# Designing a nanobody against a carrier domain-containing protein

The target is a carrier domain-containing protein from a Verrucomicrobiota bacterium.

Target sequence: MNDPENIVAAIYRAVDWINGELPRDRQLIKTTETRLLGSQSVLDSMHLVSLIVTIEREVEDAFGVALTLADERALSMKESPFRSIQSLADYIGILIIDARNG

Starting nanobody (the binder), numbered sequentially along the chain: QVQLQESGGGLVQAGGSLRLSCAVSGSNIYVSNMGWYRQAPGKQREFVASISYLGSTNYRDSVKGRFTISRDNAKNTVYLQMNSLKPEDTAVYYCNAKVYRKGDPGPEYDYWGQGTQVTVSS

Structure prediction before any mutation:
């Protein structure tokens, strides 16, 4: 089973949900390079938190692992794992393995 | 604390192959991106290849098709398979790893190995 595709798919389901709450000019583009933090991101902080919580739910549904990703400090740092969809997918992959081994 | 150990360098004839390895050790860490850089005498260190935790790769244009980066996440080890080596590939090759500390939602930290010499003779 190819876990990277399934992790990205879970993120994209959450993006689809949040895009339904956003005006068209603020909708996220579904690419791994899409920025979630910093000046290149179109999300305000409320929608970013909502997106992250939705991702937690989608990951739990898909992988059976309950992760706590929402952390105010990490969500505000430009070098955080939450800076882009790619960095977030990598981080989720790490945490899933850690949760299953721990 | 966090240590990177490169191996696999050496002397090889042009057209030959080498495989570099780099293992990352440390407690309470998550290793995210890993990669290889190189530096020839009198030149600046330059990017060679990188690989993300989930396997997304990037290559310097001059090595595409000749070099292949891979990783073993269970061993926190990155590899660089270098084929069709040219004299201009001669350099010290440095492993790079980006690391998150467990329990700290802070930034990635960069770590570097000591380097391994690759010499390609004509």
């Amino acid at each position: 089973m190819n876990d990277p595709e399934n992790i990205v798919a879970a993120i994209y389901r959450a993006v689809d949900w949040i895009n339904g709450e956003l005006p068209r000019d603020r909708q996220l583009i579904k690419t791994t390079e899409t920025r979630l933090l910093g000046s290149q991101s179109v999300l305000d902080s409320m929608h970013l938190v909502s997106l992250i919580v939705t991702i937690e739910r989608e990951v739990e549904d898909a992988f059976g692992v309950a992760l706590t990703l929402a952390d105010e400090r990490a969500l505000s740092m430009k070098e955080s794992p939450f800076r882009s969809i790619q960095s977030l997918a990598d981080y989720i992959g790490i945490l899933i393995i850690d949760a299953r081994n721990g | 604390q966090v240590q990177l150990q490169e191996s696999g360098g050496g002397l090889v004839q042009a057209g030959g192959s080498l495989r570099l390895s780099c293992a990352v050790s440390g407690s309470n860490i998550y290793v995210s991106n890993m990669g290889w850089y190189r530096q020839a005498p009198g030149k600046q260190r330059e990017f060679v290849a990188s690989i993300s935790y989930l396997g997304s790769t990037n290559y310097r244009d001059s090595v595409k098709g000749r070099f292949t980066i891979s990783r073993d996440n269970a061993k926190n080890t990155v590899y660089l398979q270098m084929n069709s080596l040219k004299p201009e590939d001669t350099a010290v090759y440095y492993c790079n790893a980006k690391v998150y500390r467990k329990g700290d939602p802070g930034p990635e930290y960069d770590y570097w190995g000591q380097g391994t010499q690759v010499t390609v003779s004509s």

All structures and changes in binding described here are computed predictions, not measurements.

## Mutant 1: S32N and G103T

Do S32N and G103T weaken or strengthen the binder's association with the target?

Result: They are predicted to strengthen it, and this mutant becomes the current lead.

In the binder's CDR1, Ser32 only grazes target Ile94, whereas the longer Asn32 rests against it. Position 103, in CDR3, makes no lasting contact either way, and binder Pro105 leaves target Asp71. The closer fit at Ile94 may explain the gain, but neither mutation is tested alone.

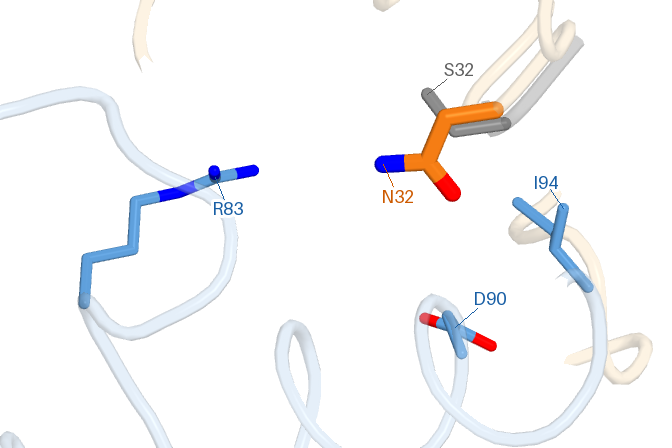
S32N near target Arg83, Asp90 and Ile94, with the old side chain gray, the new one orange and target residues blue. The close-ups each come from a single predicted structure, whose polar contacts are dashed; only those that persist from model to model count as bonds in the text.

## Mutant 2: Y100F

True or false: compared with the current lead, Y100F changes binding very little.

Result: False; predicted binding deteriorates.

Binder Tyr100, in CDR3, lies against target Pro81 and Tyr91 and hydrogen-bonds to Arg83. Phenylalanine, lacking the hydroxyl, keeps Tyr91 and reaches Ile94 but loses the other partners. Binder Tyr30 also leaves target Leu95. A polar tip probably suits this spot beside a target loop.

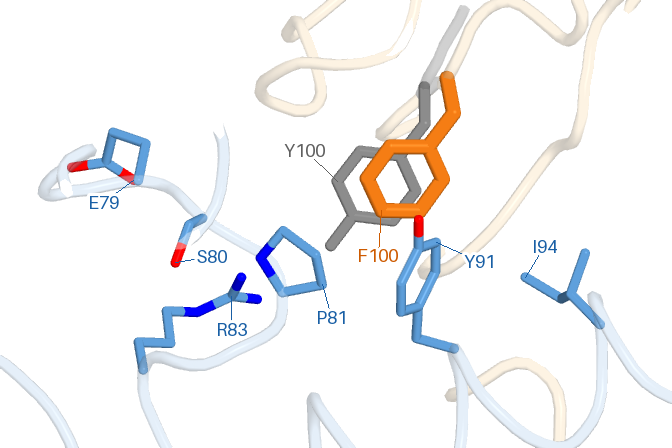
Y100F with target Pro81, Arg83, Tyr91 and Ile94.

## Mutant 3: N32G and L54Y

Do N32G and L54Y strengthen the binder's hold on the target?

Result: No, predicted binding gets much weaker.

The mutant cannot be placed reliably on the target. In the current lead, CDR2 Leu54 nestles among target Pro4, Ile7, Ala89 and Asp90, its backbone hydrogen-bonding to Asp90. Tyrosine may fit poorly there, while glycine removes the binder side chain that meets target Ile94.

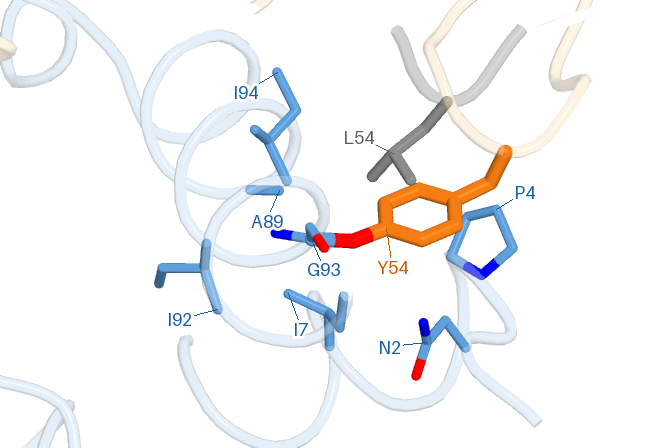
L54Y with target Pro4, Ile7, Ala89 and Gly93.

## Mutant 4: L54W and S56V

Do L54W and S56V loosen or tighten the complex?

Result: They are predicted to loosen it greatly.

Again no dependable binding arrangement emerges. Binder Ser56, in CDR2, only brushes target Gln86, so suspicion falls on replacing the well-fitted binder Leu54 with bulky tryptophan. Valine could still contribute.

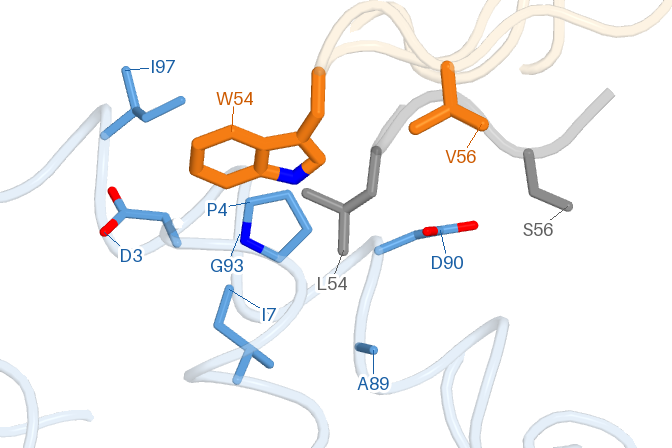
L54W and S56V with target Pro4, Ile7, Ala89 and Asp90.

## Mutant 5: P105L and P107E

True or false: P105L and P107E make little difference to binding.

Result: False; predicted binding improves greatly, and this mutant becomes the current lead.

In CDR3, Pro105 touches target Tyr91. Leu105 instead makes a backbone hydrogen bond to Tyr91 and lies against Leu95 and Asp98 on the same helix. Binder position 107 trades proline's contact with target Met77 for a glutamate salt bridge to Arg73. Added nonpolar contact and charge pairing could both help.

Elsewhere, binder Ser56 settles against target Gln86, and binder Tyr100 exchanges target Pro81 for Ile94. Binder Tyr30 loses contact with target Leu95, and binder Lys102 its salt bridge to target Asp98.

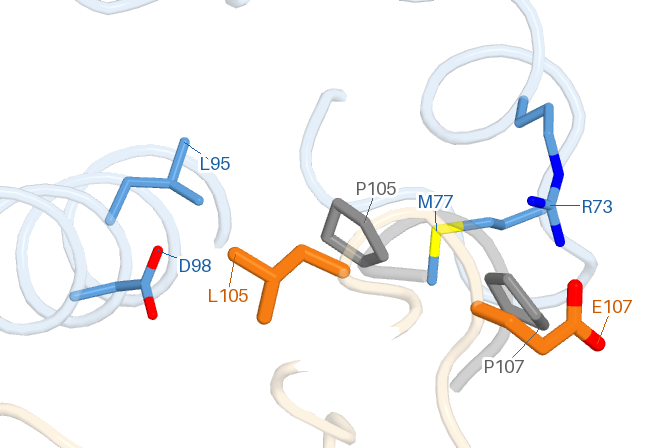
P105L and P107E with target Arg73, Met77, Leu95 and Asp98, the old binder overlaid on the new pose.

## Mutant 6: Y30Q and L54M

Do Y30Q and L54M improve the binder's grip?

Result: No, the predicted grip is far weaker.

No trustworthy complex is obtained. CDR1 Tyr30 normally covers target Ile94 and Asp98 and hydrogen-bonds to Asp98; glutamine can hydrogen-bond but offers no ring. Methionine stays hydrophobic but lacks the branched shape of binder Leu54. Either loss could be responsible.

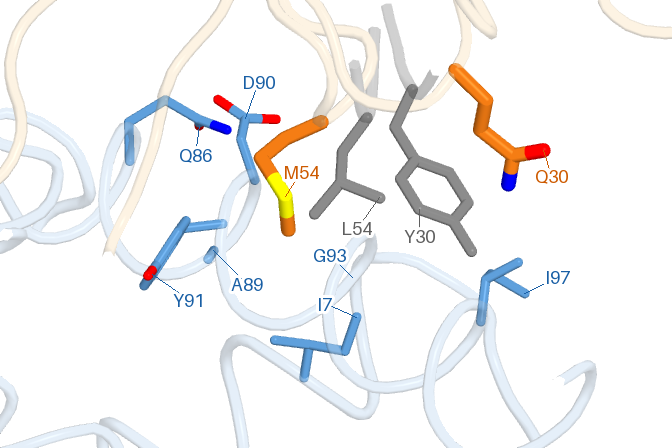
L54M and Y30Q with target Ile7, Ala89, Asp90 and Ile97, the mutant overlaid on the earlier design's pose.

## Mutant 7: N32R and D104W

Do N32R and D104W weaken or strengthen the association?

Result: They are expected to weaken it sharply.

The mutant's position on the target is uncertain. Tryptophan cannot replace the salt bridge from CDR3 Asp104 to target Arg73, and arginine puts a long, charged side chain where binder Asn32 meets the nonpolar target Ile94.

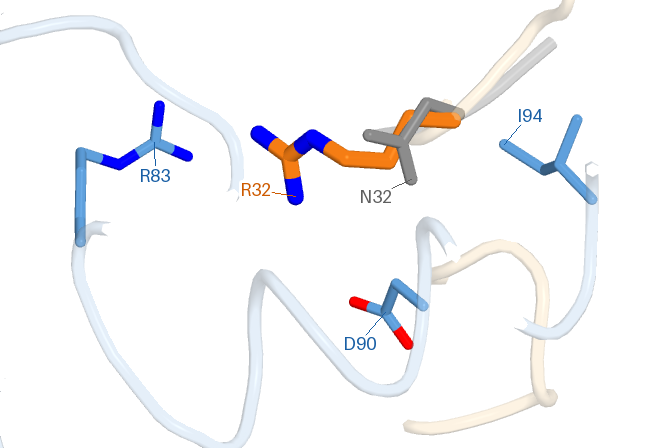
N32R with target Arg83, Asp90 and Ile94.

## Mutant 8: Y100W

True or false: Y100W leaves binding nearly unchanged.

Result: False; computed binding deteriorates sharply.

Binder Trp100 keeps tyrosine's contacts with target Tyr91 and Ile94 and adds Pro81, but the whole binder shifts. Its Asn32 leaves target Ile94, its Ser56 leaves target Gln86, and its Tyr53 loses a backbone hydrogen bond to target Asp90. The larger ring apparently fits at the expense of the other loops.

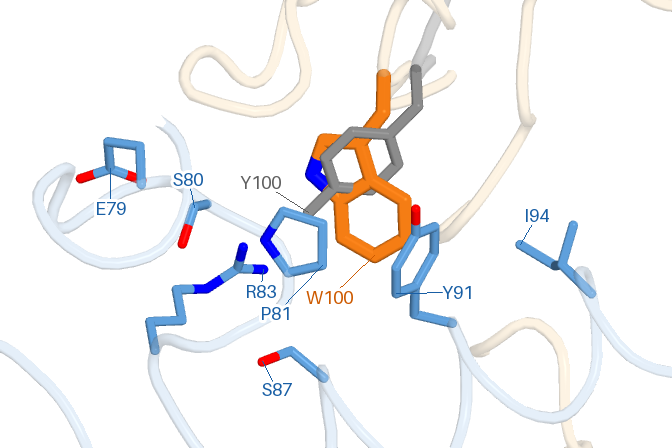
Y100W with target Pro81, Tyr91 and Ile94, the old binder overlaid on the new pose.

## Mutant 9: G106I

Does G106I strengthen the binder's hold?

Result: Yes, it strengthens predicted binding, and this mutant becomes the current lead.

CDR3 Gly106 merely skims target Arg73 and Met77. Isoleucine reaches Asp71, Arg73 and Ala74, where a target loop meets a helix, and probably fills unused space against their carbon atoms. An unfavorable approach between the like charges of binder Glu108 and target Glu79 also disappears.

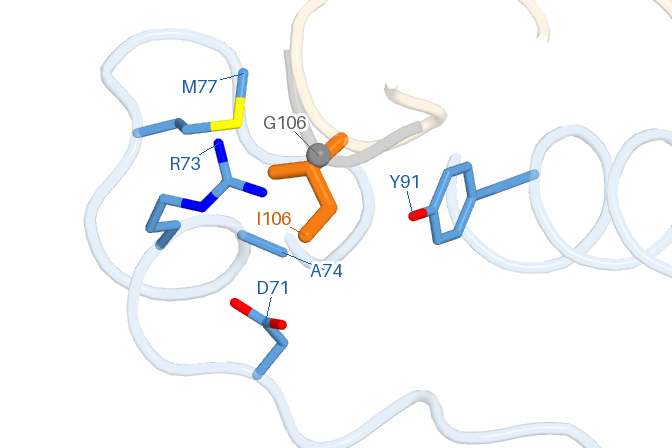
G106I with target Asp71, Arg73, Ala74 and Met77.

## Mutant 10: E107M and E108G

Do E107M and E108G loosen or tighten the association?

Result: The prediction is that they loosen it.

In the current lead, both CDR3 glutamates only brush target Met77, and Glu107 no longer pairs with target Arg73. Binder Met107 makes fuller contact with Met77, Gly108 makes no lasting contact, and binder Leu54 slips off target Ile7. These changes do not clearly explain the decline; losing negative charge or stiffness in the loop might.

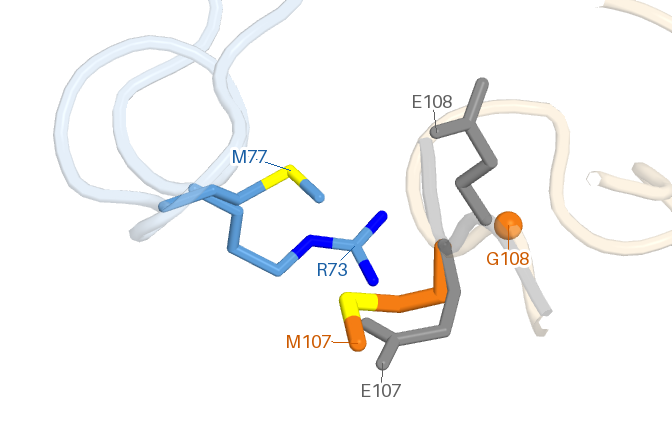
E107M and E108G with target Arg73 and Met77.

## Mutant 11: Y30R and I106Y

True or false: Y30R and I106Y have little effect on binding.

Result: False; predicted binding falls steeply.

The mutant finds no convincing placement. Arginine might in principle pair with target Asp98, but it gives up the ring that binder Tyr30 lays against target Ile94. Tyrosine also replaces binder Ile106 beside target Asp71, Arg73 and Ala74, and the two effects cannot be separated.

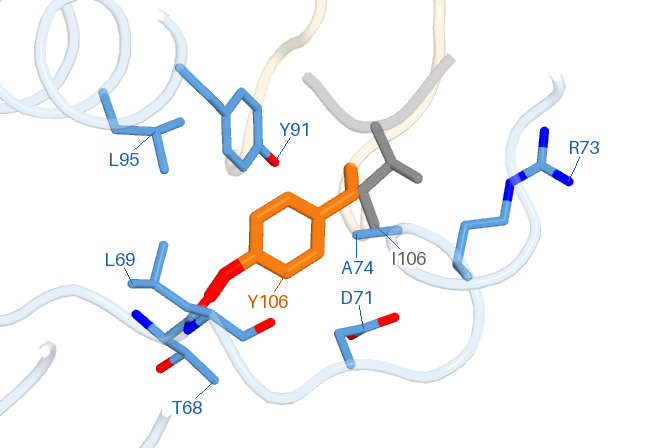
I106Y with target Asp71, Arg73 and Ala74.

## Mutant 12: Y53D

Does Y53D help the binder hold the target?

Result: No, binding is expected to be much weaker.

No reliable complex is predicted. CDR2 Tyr53 lies along target Asp90, Gly93 and Ile94, its backbone hydrogen-bonding to Asp90. Gly93, having no side chain, leaves room for a ring on the helix surface. Aspartate probably covers this patch poorly and brings negative charge near Asp90.

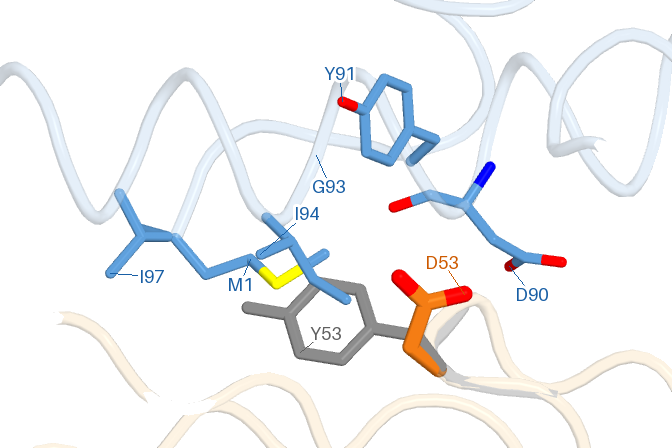
Y53D with target Asp90, Gly93 and Ile94, the mutant overlaid on the earlier design's pose.

## Mutant 13: N32V and Y100H

Do N32V and Y100H weaken or strengthen binding?

Result: They weaken modelled binding considerably.

Both new binder residues still touch target Ile94, but His100 loses tyrosine's contact with target Tyr91. Hydrogen bonds vanish from binder Ser52 and Tyr53 to target Asp90, and from binder Leu105 to target Tyr91. New contacts from binder Tyr30, Lys102 and Ile106 to target Ile97, Asp98 and Met77, respectively, apparently cannot compensate.

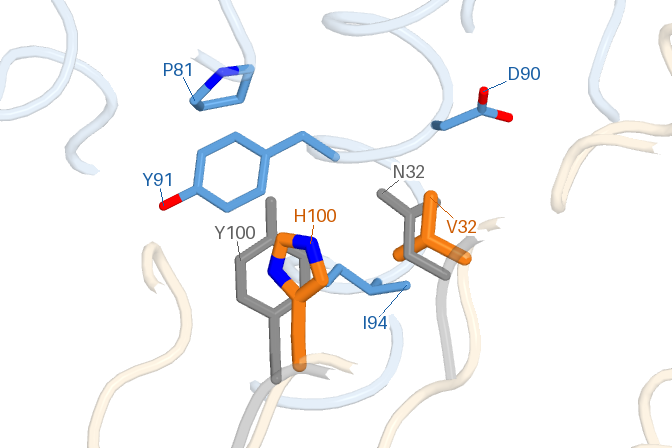
Y100H and N32V with target Pro81, Asp90, Tyr91 and Ile94.

## Mutant 14: K102F

True or false: K102F hardly alters binding.

Result: False; predicted binding becomes far worse.

In the current lead, CDR3 Lys102 again forms a salt bridge with target Asp98. Phenylalanine trades it for contact with Ile94, Leu95 and Asp98, and the binder moves. Its Tyr53 loses the backbone bond to target Asp90, its Leu54 leaves target Ile7, and its Asp104 parts from target Arg73. The ring seems to disturb more than it adds.

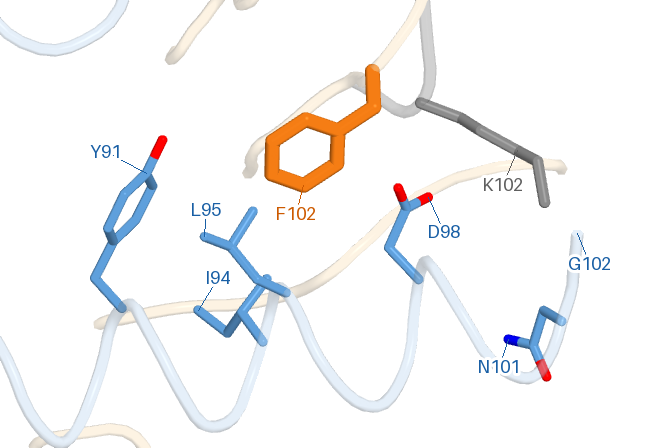
K102F with target Ile94, Leu95 and Asp98.

## Mutant 15: N32S and L105P

Do N32S and L105P, both returns to starting residues, strengthen the binder's hold?

Result: No, the computed hold is much weaker.

Binder Ser32 scarcely reaches target Ile94. Binder Pro105 keeps the backbone hydrogen bond to target Tyr91 but loses Leu95 and Asp98, suggesting that leucine's value lies in its side chain, though neither mutation is isolated. Binder Tyr100 swaps target Ile94 for Pro81, while binder Tyr53 loses its backbone bond to target Asp90 and binder Ser56 leaves target Gln86.

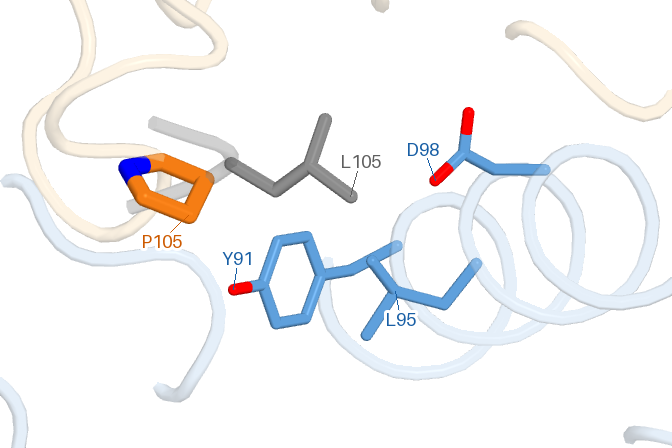
L105P with target Tyr91, Leu95 and Asp98.

## Mutant 16: I106F

Does I106F weaken or strengthen the association?

Result: Neither; predicted binding stays about the same, and the current lead is kept.

Binder Phe106 meets the same target residues as isoleucine: Asp71, Arg73 and Ala74. Binder Tyr100 gains target Met77, while binder Asp104 loses its salt bridge to target Arg73. The site evidently has room for a ring, so size alone is unlikely to explain mutant 11.

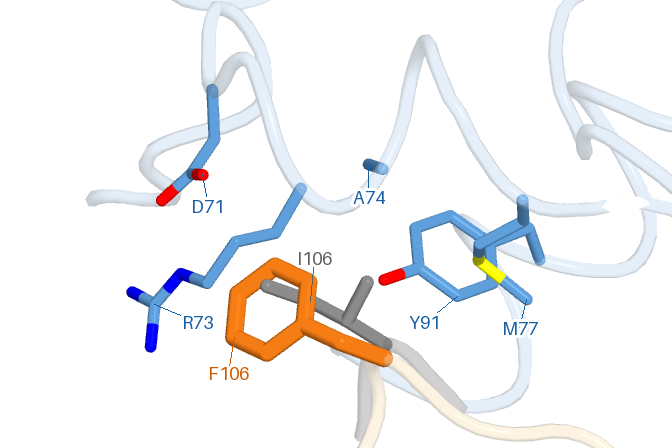
I106F with target Asp71, Arg73 and Ala74.

## Mutant 17: S52I and L105W

True or false: S52I and L105W change binding very little.

Result: False; predicted binding drops sharply.

The mutant has no dependable placement. Isoleucine cannot make the side-chain hydrogen bond from CDR2 Ser52 to target Asp90, and tryptophan may crowd the space binder Leu105 occupies beside target Leu95 and Asp98. Either could be the cause.

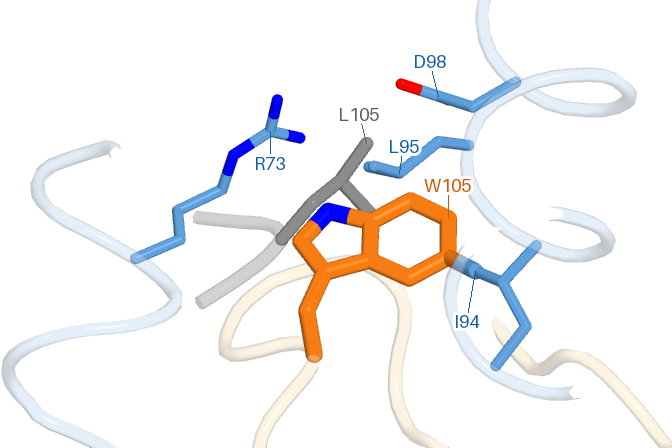
L105W with target Arg73, Ile94, Leu95 and Asp98.

## What this target wants from a binder

The best design is mutant 9, which carries S32N, G103T, P105L, G106I and P107E. It is predicted to bind far better than the starting nanobody, with a confidently modelled interface.

Final sequence: QVQLQESGGGLVQAGGSLRLSCAVSGSNIYVNNMGWYRQAPGKQREFVASISYLGSTNYRDSVKGRFTISRDNAKNTVYLQMNSLKPEDTAVYYCNAKVYRKTDLIEEYDYWGQGTQVTVSS

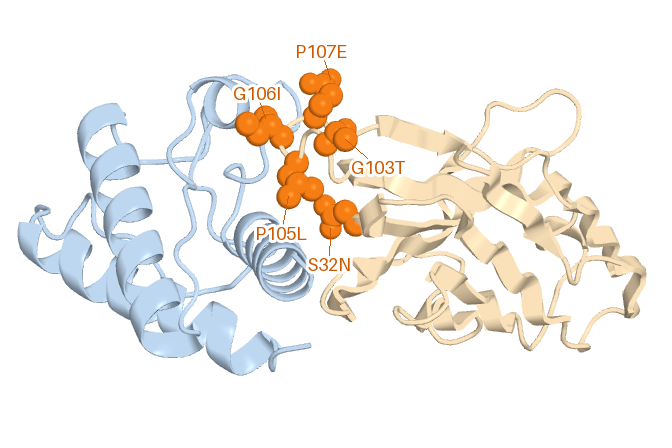
The final complex, with the target pale blue, the binder pale orange and side chains that differ from the start as orange spheres.

The predictions favor close coverage of the target helix running from Gln86 to Asp98. At target Asp90, they favor hydrogen bonds from binder Ser52 and the backbone of Tyr53 and Leu54, with the binder's tyrosine ring over target Gly93 and its leucine beside target Pro4 and Ile7. Binder Tyr30, Asn32 and Tyr100 surround target Ile94. Further along, binder Leu105 supplies nonpolar contact with target Leu95, and Lys102 a positive charge for target Asp98. Around target Arg73, the favored arrangement is a hydrophobic residue at binder position 106, isoleucine or phenylalanine, with acidic residues nearby.

The clearest things to avoid, each tested alone, are aspartate at binder position 53, phenylalanine or tryptophan at 100, and phenylalanine at 102. Replacing binder Tyr30, Ser52, Leu54 or Asp104 also looks unfavorable, though that evidence comes only from paired mutations. Across these predictions, extra bulk helps where it fills open space and hurts where it displaces the binder from its existing contacts.